# Nanobody edits against a bacterial DUF3303 domain-containing protein

Target, a bacterial DUF3303 domain-containing protein: MLFKISYSIKEELIHVTQTQFAGGDEKWYGMKLIGRWHEPSSTGFMVVETDDYQAVMKYCQQWNRTCHLEVTPVGTDADAAATLSETLQP

Starting nanobody, numbered sequentially along the chain: EVQLQESGGGLVQAGGSLRLSCAASGSYSSKNTMGWYRQAPGKQREVVAVINRKGLTGYVDSVKGRFTISRDNAKNTVYLQMNSLKPEDTAVYYCNVFAWYDDDDLEWGKGTLVTVSS

Structure prediction before any mutation:
Amino acid sequence: MLFKISYSIKEELIHVTQTQFAGGDEKWYGMKLIGRWHEPSSTGFMVVETDDYQAVMKYCQQWNRTCHLEVTPVGTDADAAATLSETLQP
Amino acid sequence: EVQLQESGGGLVQAGGSLRLSCAASGSYSSKNTMGWYRQAPGKQREVVAVINRKGLTGYVDSVKGRFTISRDNAKNTVYLQMNSLKPEDTAVYYCNVFAWYDDDDLEWGKGTLVTVSS
Repeated sequence: MLFKISYSIKEELIHVTQTQFAGGDEKWYGMKLIGRWHEPSSTGFMVVETDDYQAVMKYCQQWNRTCHLEVTPVGTDADAAATLSETLQP
Repeated sequence: EVQLQESGGGLVQAGGSLRLSCAASGSYSSKNTMGWYRQAPGKQREVVAVINRKGLTGYVDSVKGRFTISRDNAKNTVYLQMNSLKPEDTAVYYCNVFAWYDDDDLEWGKGTLVTVSS
């Protein structure tokens, strides 16, 4: 299952958060990182794959002191096609 | 489990300096981002400085240029050098991990009081 995780670093904590990220000790809790994009205004988003929603929650706890996080389940084109094949009547 | 002991606080006049120490058990401090925090009366505990496992440092704006965090991995000790102290720096200072704890058993130490008189 795929989740989009968007982050925005709290303004007063940008420097300390960037320092933490640069340490290279980020934990993934068994999630697979599909891709991550960092935006130039201390925001960004990623897509992760997991069947364990607790892993998503643990990952977010790593960063929620310093970032506002939004988590949204997302689908692929294949997911959309499977849904439409069931819901569109011939 | 991490045991933390802060020391080095005291009474100092504005413009003065203090050096805080944080002794951590085992090698836990060298494997994590460590932070110094402070709590003024009636306020929430807030981070002021961090040092990551690669030795890079970060500060909140209110202390940047005045405070310096460092670590001695051989002694499992984290330091906070505080210069140009102001009355608004008055607080109890604590050290801890600056990351999500994998374990709710991590406890705060007693802290060390810093009082800056005008």

All structures and binding outcomes below were predicted computationally, and none was measured experimentally.

## 1. Candidate G58S

With G58S in CDR2, the modelled interface deteriorated. The glycine had only grazed target H15, V16 and T19, whereas serine rested against H15 and hydrogen-bonded to its backbone and to T19. However, the backbone hydrogen bonds from binder T57 to target T19 and from binder Y59 to target H15 disappeared. The new bonds apparently did not repay that loss, and the starting design remained the parent.

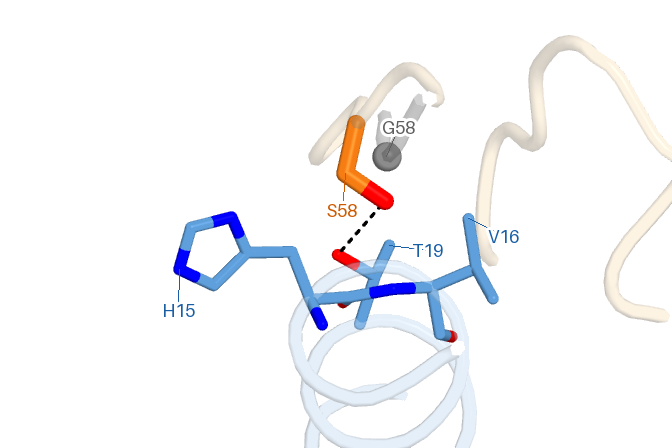
G58S beside target H15, V16 and T19, with the old side chain gray, the new one orange and target residues blue. These views use one predicted model apiece and draw its polar contacts as dashes; the text follows the consensus of the predictions, so the two can differ.

## 2. Candidate T33N, T57D, G58R

Combining T33N in CDR1 with T57D and G58R in CDR2 was expected to give a much weaker binder. No reliable binding pose emerged. In the parent, T33 lay against target Q20 and the T57 backbone bonded to target T19. Arginine may have crowded the helix that G58 skirted, but the three effects could not be separated.

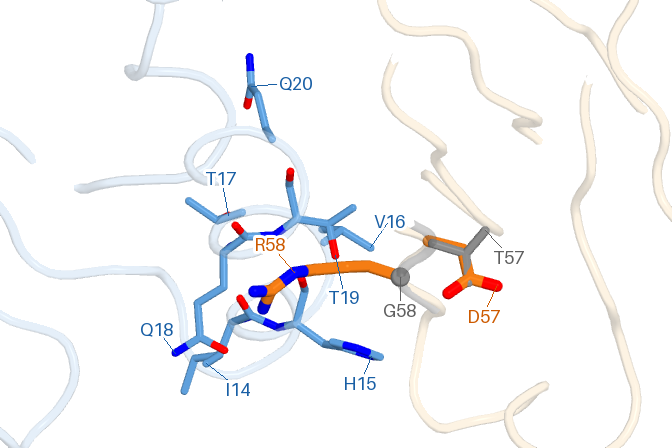
G58R and T57D laid onto the parent's pose, near target H15, V16, T19 and Q20.

## 3. Candidate R53Q, F98V, A99V

The modelled interface deteriorated sharply with R53Q in CDR2 and F98V and A99V in CDR3. The nanobody could no longer be placed with confidence. Previously, R53 had contacted target D25, F98 had covered target V16, Q20 and T66, and A99 had brushed target Q20 and R65. Valine lacks the reach of an aromatic ring, making F98V a plausible but unproven cause.

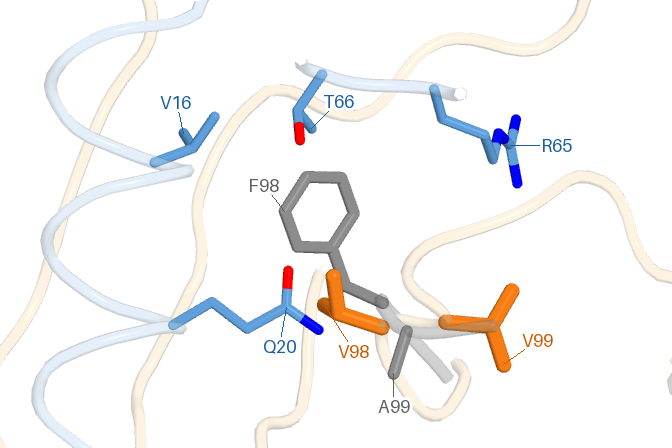
F98V and A99V near target V16, Q20, R65 and T66.

## 4. Candidate L56N

L56N in CDR2 left the modelled interface essentially unchanged, and the parent was retained. Both leucine and asparagine made only glancing contact with target T19 and A22. At this peripheral position, exchanging a hydrophobic side chain for a polar one seemed to matter little.

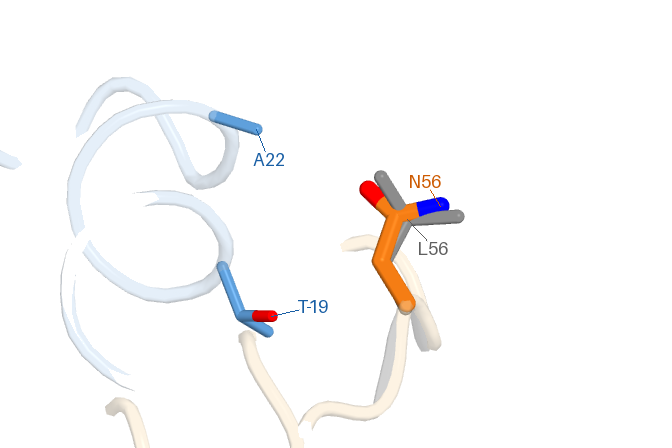
L56N beside target T19 and A22.

## 5. Candidate T33W, K54Y, D102H

A far weaker binder was predicted from T33W, K54Y and D102H, one edit in each CDR. The parent's T33 had touched target Q20, K54 had bonded to the target A22 backbone while lying against G23, and D102 had formed a salt bridge with target K27. Added bulk or the lost charge pair could have contributed, but no dependable pose was available to distinguish them.

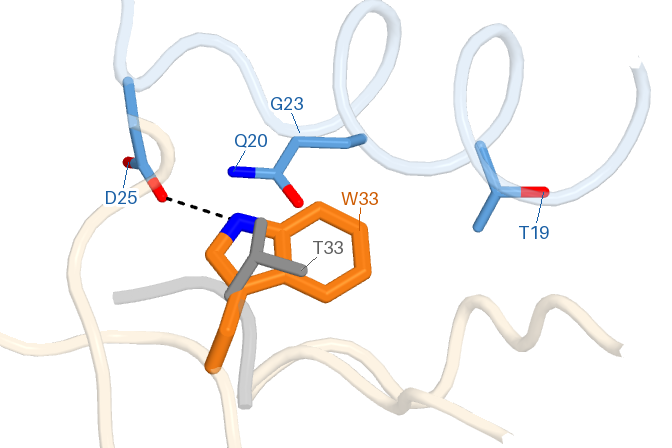
T33W near target T19, Q20, G23 and D25.

## 6. Candidate R53H, T57Q, Y101D

R53H and T57Q in CDR2, together with Y101D in CDR3, caused a large deterioration of the modelled interface. The binding pose became uncertain. R53 had contacted target D25 and the T57 backbone had bonded to target T19, while Y101 had no stable partner. Removing a positive charge and adding a negative one may have been unfavorable opposite the acidic target D25 and E26, although no edit was isolated.

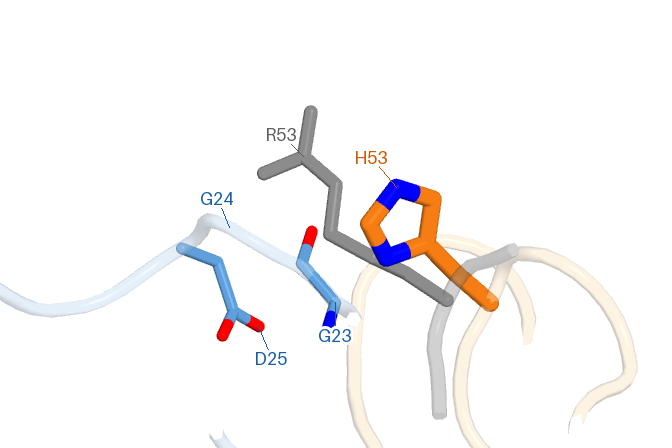
R53H near target G23, G24 and D25.

## 7. Candidate L106V

With L106V in CDR3, predicted binding stayed about level, so the edit was not adopted. Neither leucine nor the shorter, branched valine made a persistent contact with the target.

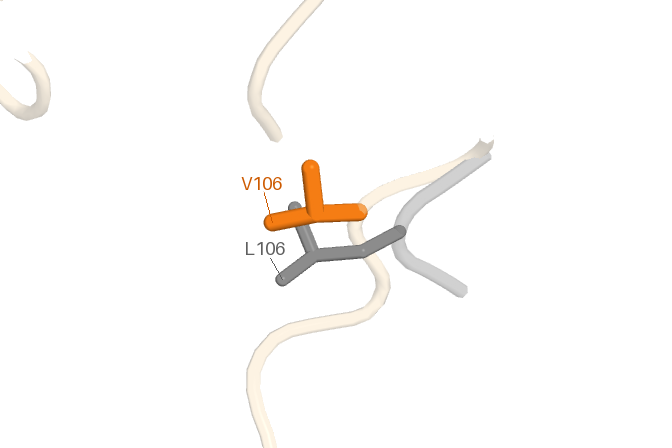
L106V, with no target residue close enough to be drawn.

## 8. Candidate Y28F

Y28F in CDR1 made no appreciable difference to the modelled interface. The edit removed a hydroxyl from a ring that engaged the target neither before nor after, so it probably had no bond across the interface to lose. The parent was kept.

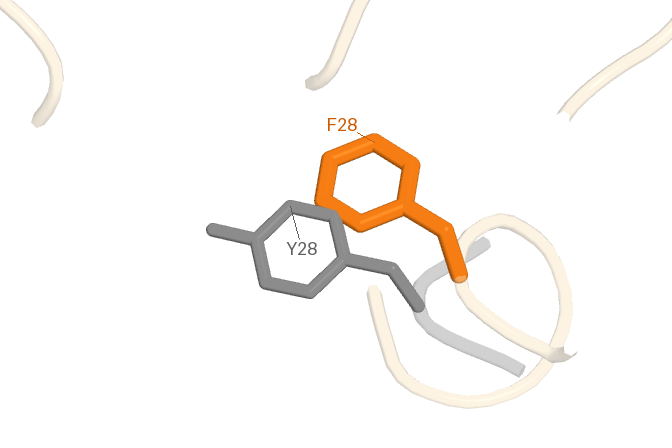
Y28F, with no target residue within drawing range.

## 9. Candidate V50F

V50F in CDR2 was expected to yield a much weaker binder. The valine had fitted against V16 and T19 on the target helix, and with phenylalanine no credible pose remained. Since this was the only edit, the likely reading was that a space suited to a compact hydrophobic group could not hold a ring.

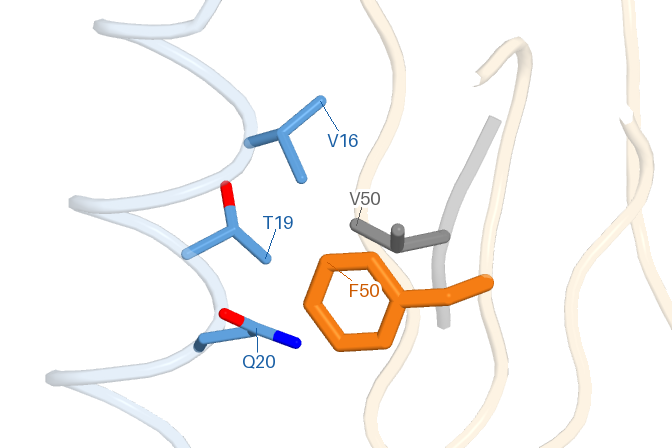
V50F facing target V16, T19 and Q20.

## 10. Candidate T33H, V97Q, D102Y

When T33H in CDR1 was combined with V97Q and D102Y in CDR3, the modelled interface deteriorated. Binder position 33 left target Q20 to contact G23 and hydrogen-bond to D25. Position 97 lost its faint contact with target R65, and Y102 lay against target K58 and Q61 in place of the salt bridge to K27.

Elsewhere, binder W100 gained contacts with target Q20 and W63, but binder F98 lost target V16 and T66. The rearrangement seemed to cost more than it returned, though no single edit could be blamed.

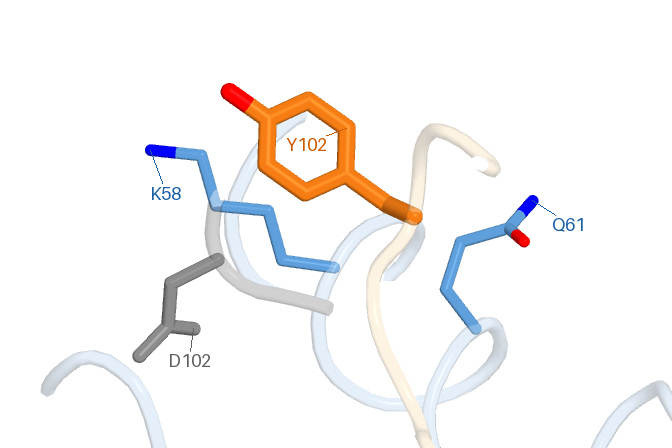
D102Y near target K58 and Q61, with the parent laid onto the new pose.

## 11. Candidate R53L, L56F, T57I

Three CDR2 edits, R53L, L56F and T57I, led to a steep deterioration of the modelled interface. No trustworthy pose was obtained. In the parent, R53 had met target D25, L56 had skimmed target T19 and A22, and the T57 backbone had bonded to T19. A more hydrophobic loop may have suited this partly polar surface poorly, but individual contributions remained unknown.

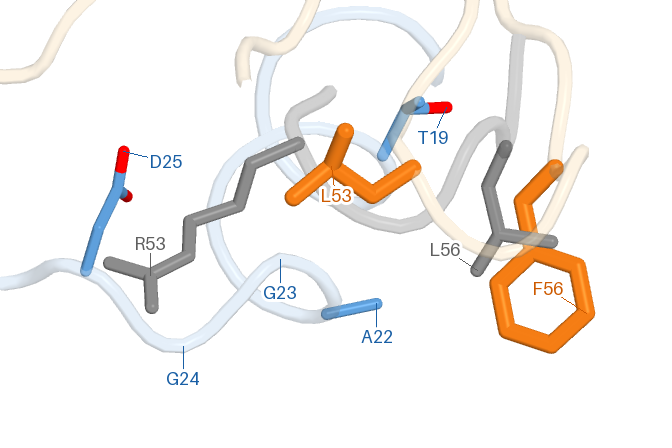
R53L and L56F near target T19, A22, G23, G24 and D25.

## 12. Candidate N52Y

The CDR2 edit N52Y alone was predicted to make a far weaker binder. Asparagine had hydrogen-bonded to the target T19 backbone and nestled against T19 and G23. With tyrosine, the pose was unresolved. Because target G23 has no side chain, it permits a close approach, and a short amide could probably bond there in a way that a long ring could not.

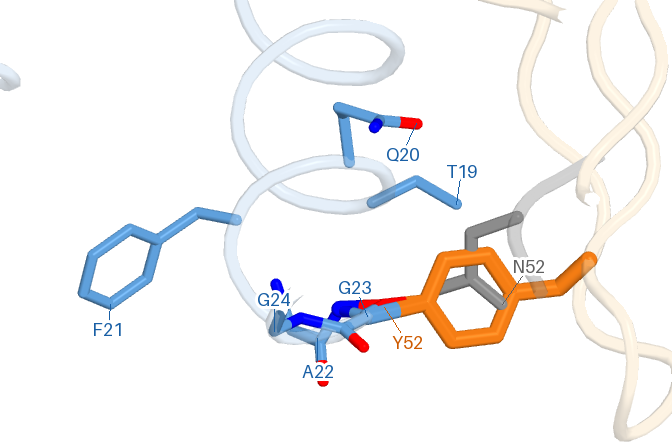
N52Y against the target segment from T19 to G24.

## 13. Candidate N32R, L56N, Y101F

With N32R in CDR1, L56N in CDR2 and Y101F in CDR3, the modelled interface improved, and this candidate became the parent. Y101 had lacked a stable contact, whereas F101 lay against target D25, E26, K27 and Q62. Binder T33 gained a backbone hydrogen bond to target D25, and binder D102 gained contacts with target Y29 and K58. As before, position 32 only grazed target D25, and position 56 target T19 and A22.

Losing the hydroxyl may have let the ring settle against the nonpolar parts of those target side chains. L56N had been neutral alone, which pointed toward the other two edits without isolating either.

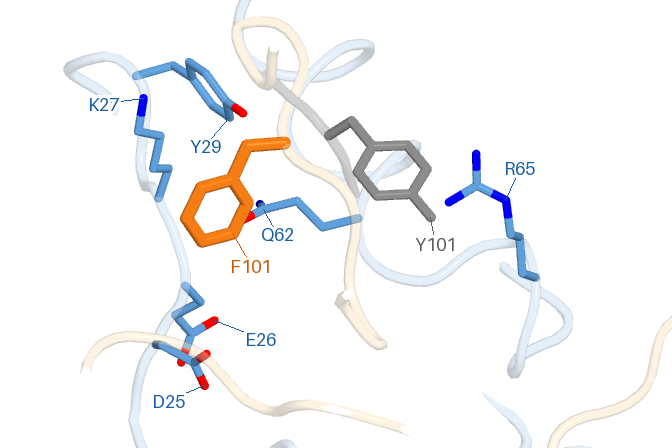
Y101F among target D25, E26, K27, Y29, Q62 and R65.

## 14. Candidate S29I

S29I in CDR1 was expected to bind about as well as the new parent and was not carried forward. Neither serine nor isoleucine contacted the target consistently, so the added hydrophobic surface apparently found no partner.

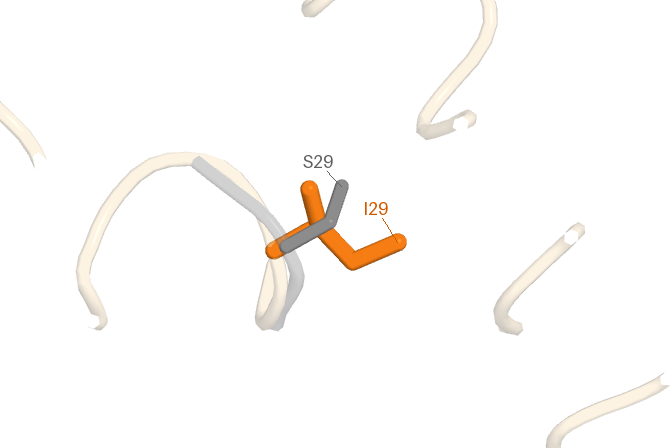
S29I, with no target residue near enough to be shown.

## 15. Candidate R32I, N52S, A99L

The modelled interface deteriorated severely after R32I, N52S and A99L, spread across the three CDRs. The pose was no longer well defined. The parent's R32 had brushed target D25, N52 had bonded to the target T19 backbone, and A99 had sat against target Q20. Serine may have been too short to keep the N52 bond, consistent with a need for asparagine suggested by candidate 12. Crowding by leucine or loss of the arginine could also have contributed.

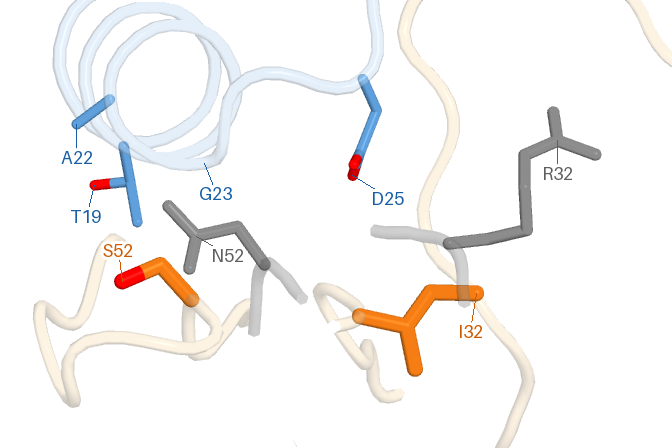
N52S and R32I near target T19, A22, G23 and D25.

## 16. Candidate R53S

R53S in CDR2 left predicted binding roughly unchanged, and the parent stood. Arginine had hydrogen-bonded to the backbone of target G23 and G24 and contacted D25, while serine merely grazed G23. The contacts did not explain why this loss cost so little. The result also cautioned against blaming arginine removal alone for candidates 3, 6 and 11, although those used other residues and an earlier parent.

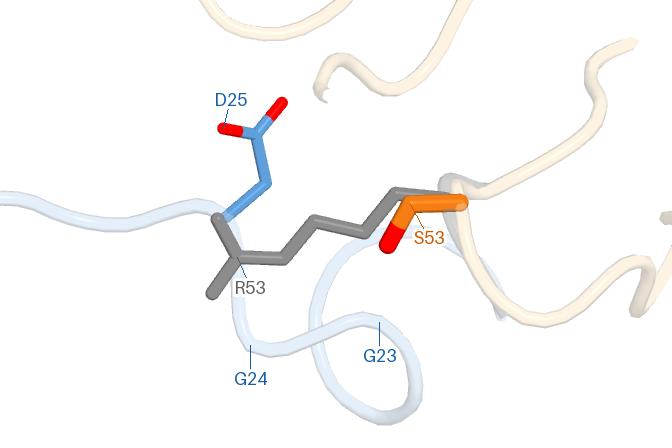
R53S near target G23, G24 and D25.

## 17. Candidate L106V

Applied to the current parent, L106V in CDR3 was expected to give a stronger binder and was adopted. Neither side chain held a contact with the target, so the position's own contacts offered no explanation. The same edit had been neutral in candidate 7, suggesting an indirect effect that depended on the rest of the sequence, perhaps through the shape of CDR3.

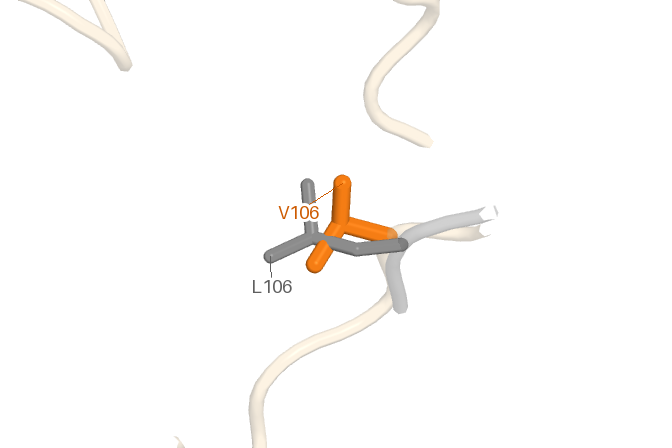
L106V in the later parent, with no target residue close enough to be drawn.

## Final design and target preferences

Candidate 17 was the best design overall. It carried N32R, L56N, Y101F and L106V, and its confidently modelled interface was greatly improved over the start.

Final sequence: EVQLQESGGGLVQAGGSLRLSCAASGSYSSKRTMGWYRQAPGKQREVVAVINRKGNTGYVDSVKGRFTISRDNAKNTVYLQMNSLKPEDTAVYYCNVFAWFDDDDVEWGKGTLVTVSS

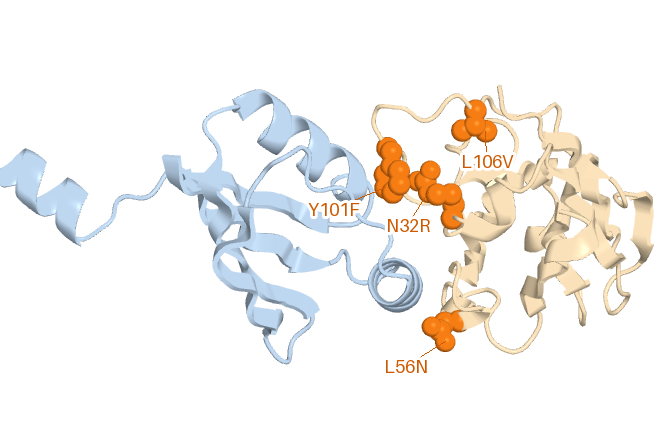
The final complex, with the target pale blue, the binder pale orange and side chains that differ from the start as orange spheres.

Along the target helix from H15 to G23, the predictions favored a close fit: compact V50 against target V16 and T19, and the short amide of N52 bonded to the T19 backbone. Binder F98 spread an aromatic ring over target V16, Q20 and T66, with small T33 and A99 also against Q20. Binder K54 and Y59 added hydrogen bonds to target A22 and H15.

Around the target loop from D25 to Y29, the favored design combined aromatic packing with complementary charges. Binder F101 covered target D25 to K27 and Q62, and binder W100 rested on target R65. Salt bridges joined binder R32 to target D25, binder D103 to target K27, and binder D102 to target K58, with D102 also hydrogen-bonding to target Y29. These contacts were not tested individually.

The predictions argued most clearly against large rings at binder positions 50 and 52, and against giving up the backbone bonds beside G58 for new side-chain bonds. Binder positions 28, 29, 53 and 56 tolerated the single edits tried, while every combination that changed T33, T57 or D102 fared worse.